The target was a DUF5606 domain-containing protein from Cytophagales, and the stretch modelled may be only one domain of it. The binder was a 92-residue helical minibinder. Structures and binding changes alike were computed by models that judge predicted interfaces; nothing was measured, and whether any of these designs binds is unknown.

Target sequence: MDYSDIASVAGKGGLFKIVKPTRTGVILESLDDKKQKLVASATQRISVLSDISIYTTNQEGSTPLEDVFRKINKEFDDDLGVTATSEPDELKAFLKHILPDYDEQRVYVSDIKKVVNWYNALRENAPELLKEKKEDKKKEKKEPKEQKSKKTEKSE

Starting design: SQAEENEARIIEHLDAFADEHADYINENAENLDLDDFKRRVGRSGRDLVDMMARRYGEPKARLERMVGAVAEGLIALAEEVIEEEEAKRAAQ

The starting design was modelled with two of its helices, the first and the third, against the target. In helix 3, binder Leu74 and Leu77 supplied the greasy core of the contact: Leu74 lay against target Val39, and Leu77 covered target Ile27, Lys37 and Leu38. Binder Val81 rested on target Lys37. Around them sat acidic binder residues facing basic target ones: Glu72 formed a salt bridge with Arg23, Glu80 with Lys20 and Glu84 with Lys37, although Glu84 also lay near the like-charged target Glu29. From helix 1, binder Asp19 formed a salt bridge with target Lys12, and the side chain of Asn26 hydrogen-bonded to the backbone of target Lys37 while resting on Gln36 and Lys37. This design was the first running best.

## Step 1: Ala69Pro

The Ala69Pro variant's binding to the target was predicted to underperform the running best, which was kept. Binder Ala69, in helix 3, had made only slight contact with target Thr24. The variant's pose was not modelled with confidence, so its new contacts are unknown. Proline fits poorly within a helix, and a disturbed helix 3 is a likely reason for the decline.

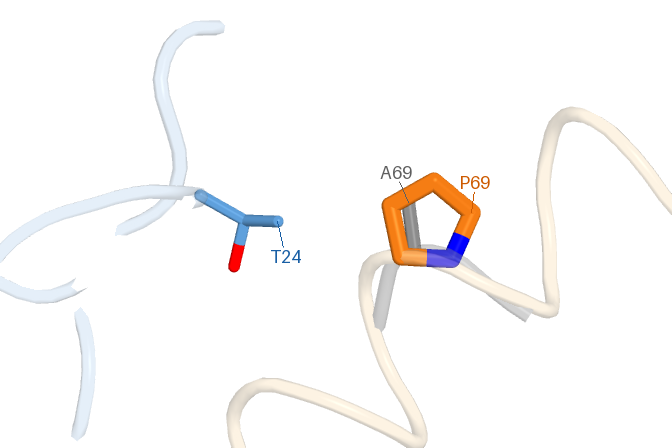
Ala69Pro beside target Thr24, with the old side chain in gray, the new one in orange and the target in blue; the variant is laid onto the earlier pose. Dashes in these pictures mark polar contacts in a single prediction; some don't hold up in repeat predictions, and the text doesn't count them.

## Step 2: Val81Gly

Should the binder carry Val81Gly, its affinity for the target was predicted to fall, and the running best stayed in place. Val81, in helix 3, had rested against target Lys37. Glycine has no side chain with which to do so, and that lost contact probably contributed. The model gave no dependable placement for the variant.

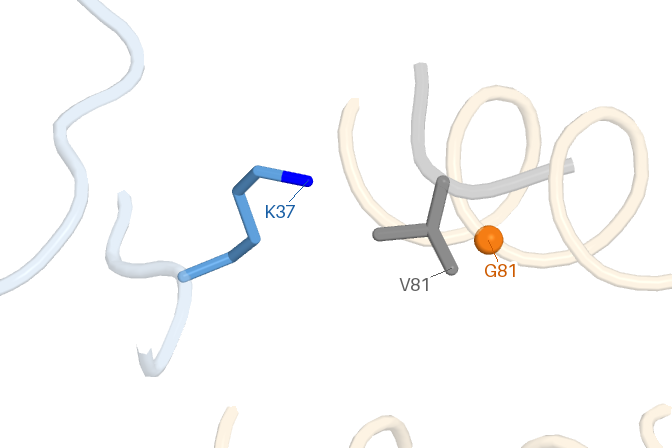
Val81Gly in the binder, drawn with target Lys37.

## Step 3: Glu72Thr/Gly73Pro

The sequence containing Glu72Thr/Gly73Pro was predicted to bind the target more loosely, so neither change was carried forward. Both positions are in helix 3. Glu72 had paired its negative charge with target Arg23 and also lay against Thr24; Gly73 had only grazed target Thr24 and Val39. Threonine carries no charge to keep the salt bridge, and proline may have strained the helix. The two changes came together, so their shares cannot be separated, and the new pose was uncertain.

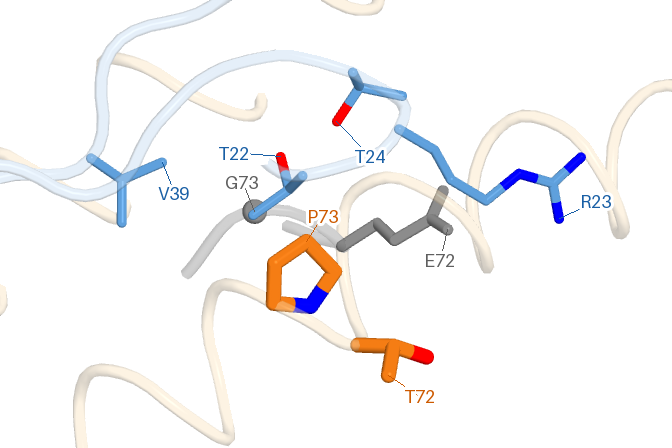
Glu72Thr and Gly73Pro in the binder, with target Thr22, Arg23, Thr24 and Val39.

## Step 4: Leu74Met/Leu77Tyr

Against the target, the Leu74Met/Leu77Tyr form was predicted to perform worse than the running best, which remained unchanged. These helix 3 leucines had formed the greasy center of the interface, Leu74 on target Val39 and Leu77 across Ile27, Lys37 and Leu38. Methionine is more flexible than leucine, and tyrosine is bulkier and more polar; either may have upset the fit. The pair does not show which mattered more, and no reliable pose was available to settle it.

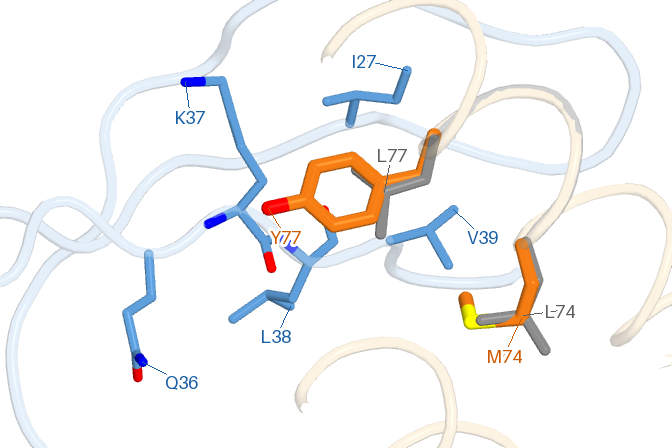
Leu74Met and Leu77Tyr laid onto the earlier pose, with target Ile27, Gln36, Lys37, Leu38 and Val39.

## Step 5: Asn26Glu/Glu72Thr

The best guess from the modelling was that Asn26Glu/Glu72Thr weakens binding, and the running best was retained. Asn26, in helix 1, had used its side chain to hydrogen-bond to the backbone of target Lys37 while resting on Gln36 and Lys37. In helix 3, Glu72 had held its salt bridge with target Arg23. The second change removed that charge, while the first replaced a neutral side chain with a longer, charged one. Either could have cost binding, and the uncertain pose does not apportion the loss.

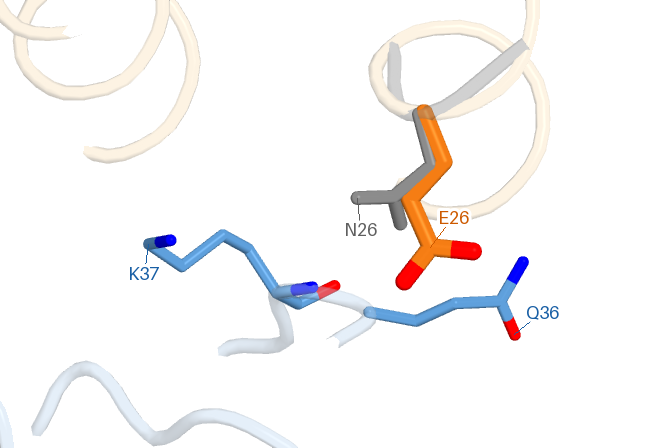
Asn26Glu laid onto the earlier pose, with target Gln36 and Lys37.

## Step 6: Leu74Ile

Affinity annotation (Leu74Ile): a predicted decline from the running best, which was left as it was. Leu74 had lain against target Val39 from helix 3. Isoleucine is equally greasy and of the same size but branches differently, so the shape of the side chain, rather than its oiliness, may be what counted. Without a confident pose, this remains an inference.

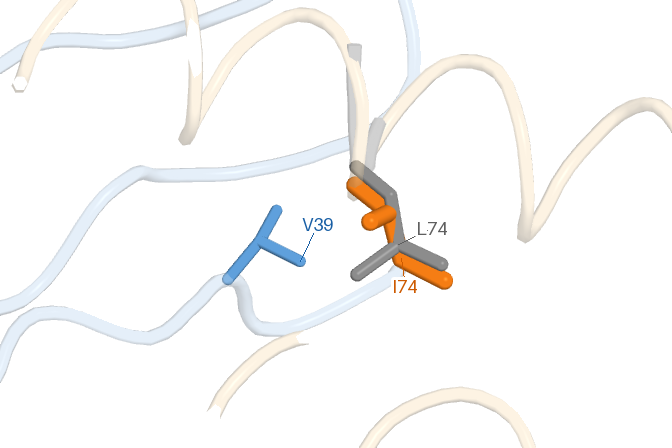
Leu74Ile laid onto the earlier pose, with target Val39.

## Step 7: Asp19Glu/Asn26Gln

The Asp19Glu/Asn26Gln variant's binding to the target was predicted to underperform the running best, and both changes were dropped. In helix 1, Asp19 had formed a salt bridge with target Lys12, and Asn26 had hydrogen-bonded to the backbone of Lys37. Each replacement kept the chemical group but lengthened the side chain, which may have spoiled a close fit at one or both sites. The variant's own contacts could not be read reliably.

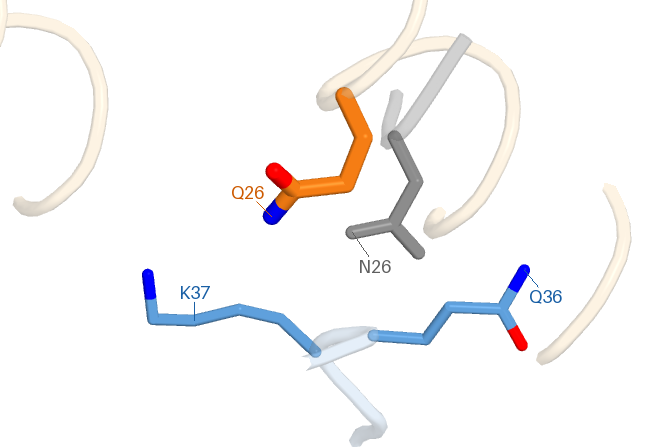
Asn26Gln in the binder, with target Gln36 and Lys37.

## Step 8: Leu77Val/Val81Trp

Should the binder carry Leu77Val/Val81Trp, its affinity for the target was predicted to fall; the running best was not replaced. Leu77 had covered target Ile27, Lys37 and Leu38, and Val81, farther along helix 3, had rested on Lys37. Valine is smaller than leucine and tryptophan much larger than valine, so the pair may have left a gap at one site and crowded the other. The changes were not tested separately, and their placement was unclear.

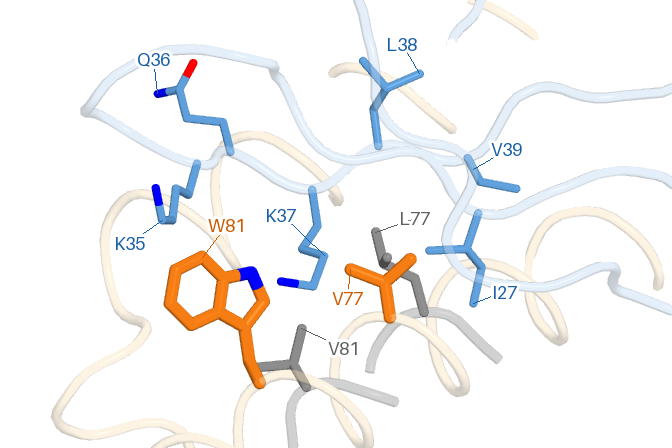
Leu77Val and Val81Trp in the binder, with target Ile27, Lys35, Gln36, Lys37, Leu38 and Val39.

## Step 9: His13Phe/Leu14Met

The sequence containing His13Phe/Leu14Met was predicted to bind the target more tightly, and it became the running best. Both positions are in helix 1, and neither original side chain had a steady contact with the target. Afterward Phe13 still had none, while Met14 only brushed target Thr43. So slight a contact does not explain the gain, and the credit cannot be divided between the two changes.

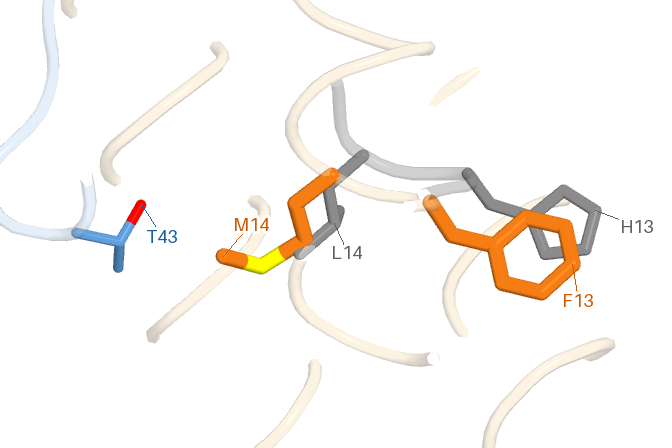
His13Phe and Leu14Met in the binder, with target Thr43.

## Step 10: Glu84Arg

Against the target, the Glu84Arg form was predicted to perform far worse than the running best, which was kept. Glu84, in helix 3, had formed a salt bridge with target Lys37. Arginine reverses the charge, so attraction to that lysine probably became repulsion. Any relief near the like-charged target Glu29 evidently did not compensate in the prediction, though the new pose itself was not trustworthy.

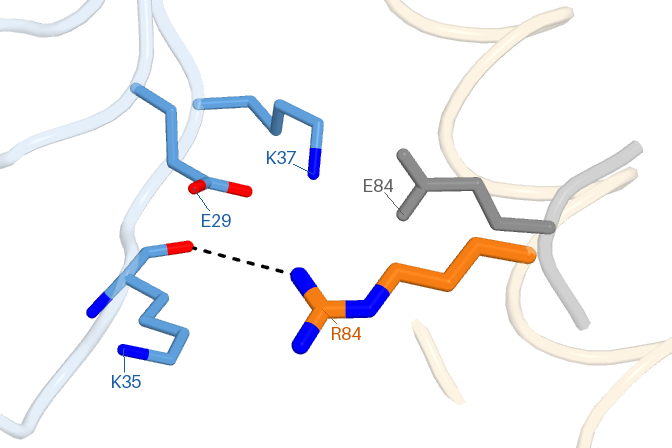
Glu84Arg in the binder, with target Glu29, Lys35 and Lys37.

## Step 11: Leu74Phe/Leu77Val

The best guess from the modelling was that Leu74Phe/Leu77Val weakens binding by a large margin, and neither change was retained. Leu74 had lain on target Val39, and Leu77 on Ile27, Lys37 and Leu38. Phenylalanine is bulkier than leucine and valine smaller, so the greasy surface probably no longer matched the target. Which substitution did more harm is unresolved, as is the variant's pose.

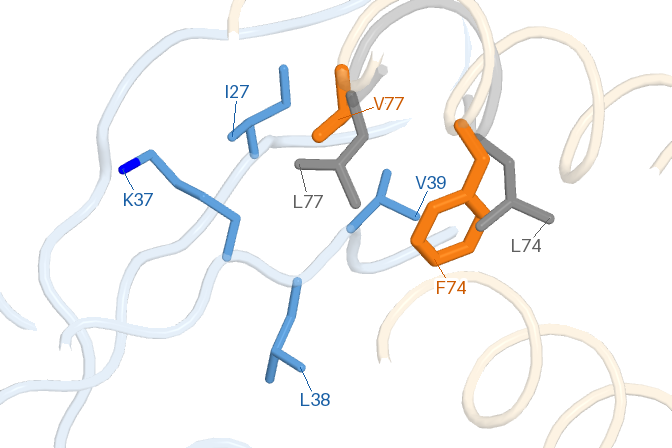
Leu74Phe and Leu77Val laid onto the earlier pose, with target Ile27, Lys37, Leu38 and Val39.

## Step 12: Glu80Asp

Affinity annotation (Glu80Asp): a large predicted decline from the running best, which stood. Glu80, in helix 3, had formed a salt bridge with target Lys20 and lain against Ile27. Aspartate keeps the negative charge on a shorter side chain, so reach, more than charge alone, probably mattered here. The model offered no firm pose to confirm it.

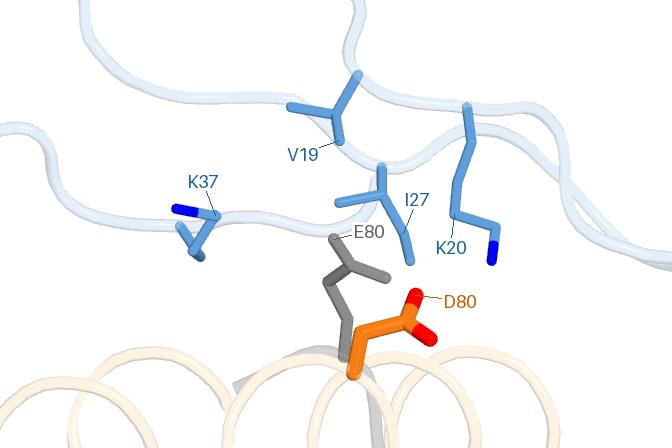
Glu80Asp laid onto the earlier pose, with target Val19, Lys20, Ile27 and Lys37.

## Step 13: Gly73Ile

The Gly73Ile variant's binding to the target was predicted to outperform the running best by a wide margin, and the change was carried forward. Gly73, in helix 3, had only grazed target Thr24 and Val39. Ile73 lay against Thr24, Gly25, Val39 and Ser41, and this added greasy surface is the likeliest source of the gain.

Contacts shifted elsewhere too. Binder Asp15 came to rest on target Gln44, and Asn26 gained a hydrogen bond to Gln36. In exchange, Glu72 no longer lay against Thr24, Ala76 left Thr22 and Leu77 left Leu38.

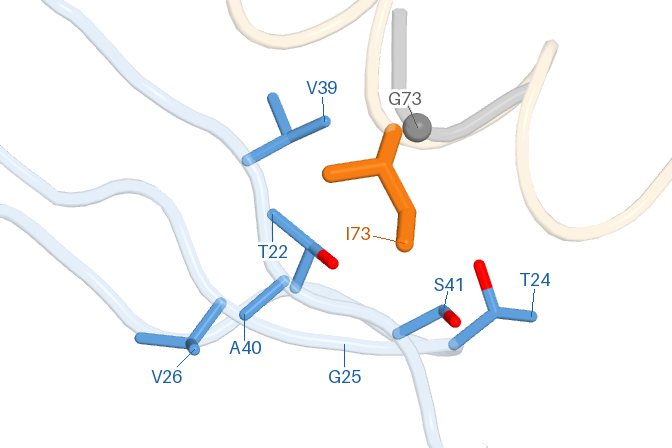
Gly73Ile in the binder, with target Thr22, Thr24, Gly25, Val26, Val39, Ala40 and Ser41.

## Step 14: Asp15His

Should the binder carry Asp15His, its affinity for the target was predicted to rise, and this variant became the running best. Asp15, in helix 1, had rested on target Gln44. His15 kept that contact and added a hydrogen bond to target Thr43, which plausibly accounts for the improvement.

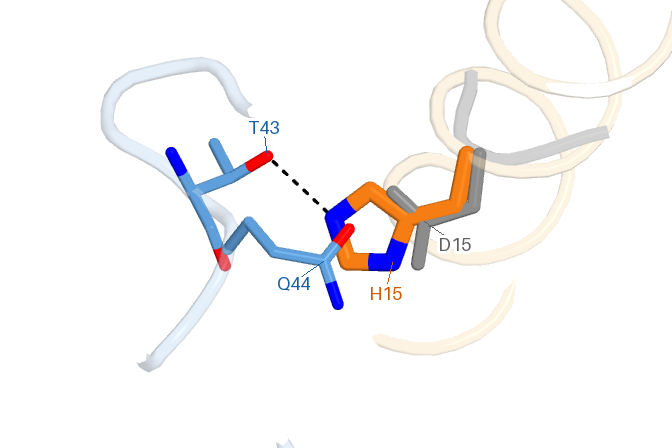
Asp15His in the binder, with target Thr43 and Gln44.

## Step 15: Ile73Leu

The sequence containing Ile73Leu was predicted to bind the target much more loosely, so Ile73 was kept. That helix 3 side chain had lain against target Thr24, Gly25, Val39 and Ser41. Leucine is just as large and greasy but branches differently, which suggests that shape mattered at this site as well as oiliness. The replacement's pose was not settled.

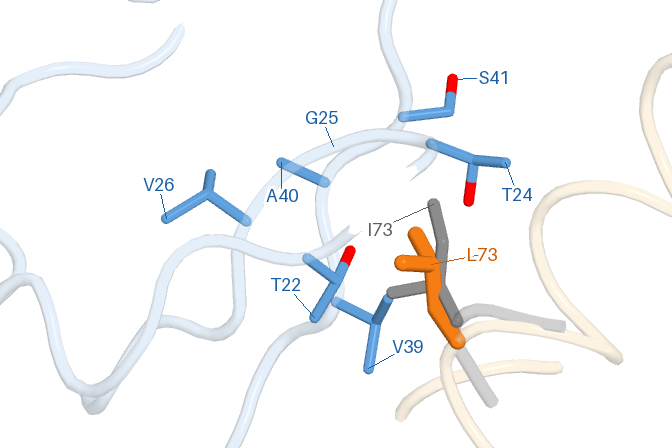
Ile73Leu in the binder, with target Thr22, Thr24, Gly25, Val26, Val39, Ala40 and Ser41.

## Step 16: Leu77Met

Against the target, the Leu77Met form was predicted to perform far worse than the running best, which was unchanged. By this stage Leu77 covered target Ile27, Lys37 and Val39. Methionine is also greasy but longer and more flexible, and it may have filled the same space less well. Its actual contacts were not confidently modelled.

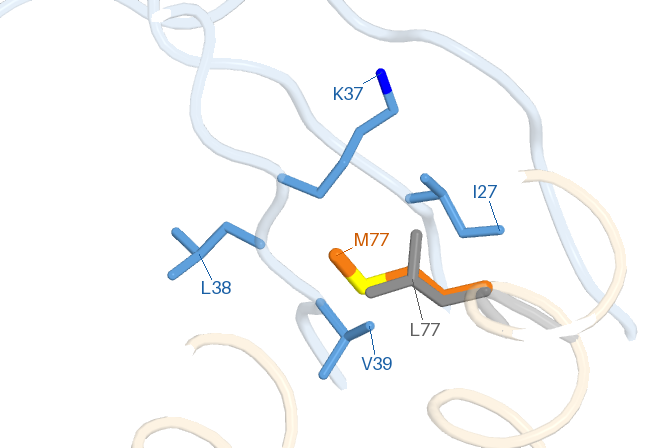
Leu77Met laid onto the earlier pose, with target Ile27, Lys37, Leu38 and Val39.

## Final design

The overall best was the design from step 14, carrying His13Phe, Leu14Met, Asp15His and Gly73Ile. It was predicted to bind far better than the starting design, through a confidently modelled interface.

Final design: SQAEENEARIIEFMHAFADEHADYINENAENLDLDDFKRRVGRSGRDLVDMMARRYGEPKARLERMVGAVAEILIALAEEVIEEEEAKRAAQ

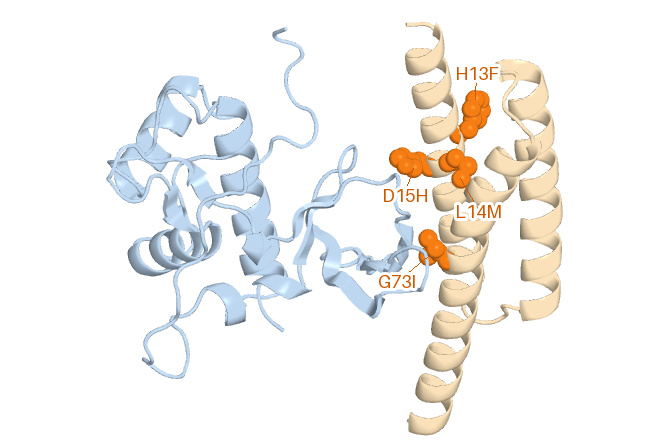
The whole final complex, with the target in pale blue, the binder in pale orange and the side chains that differ from the start as orange spheres.

## What this target wants from a binder

The predictions favored a greasy strip on helix 3 flanked by acidic side chains. Leucine suited positions 74 and 77, which covered target Val39, Ile27 and Lys37; isoleucine alone at 74 and methionine alone at 77 both fared worse. Isoleucine was best at 73, ahead of glycine and leucine. Valine at 81 did better than glycine, while tryptophan there was tried only alongside Leu77Val.

Acidic side chains suited the target's basic residues. Glutamate was favored at 84, facing Lys37, and at 80, facing Lys20, where even aspartate was costly. Glutamate at 72, facing Arg23, and aspartate at 19, facing Lys12, also look worth keeping, but they were changed only in combinations.

On helix 1, histidine at 15 was favored for its contacts with Thr43 and Gln44. Asparagine at 26 seems well matched to Gln36 and Lys37, though it too was altered only alongside other changes. The benefit of Phe13 and Met14 remains shared and unexplained.

The predictions advise against proline at 69, where the final design's alanine hydrogen-bonded through its backbone to target Thr24, and against positive charge at 84. They also caution against assuming that a similar side chain will do: several close substitutes in this interface were predicted to cost binding.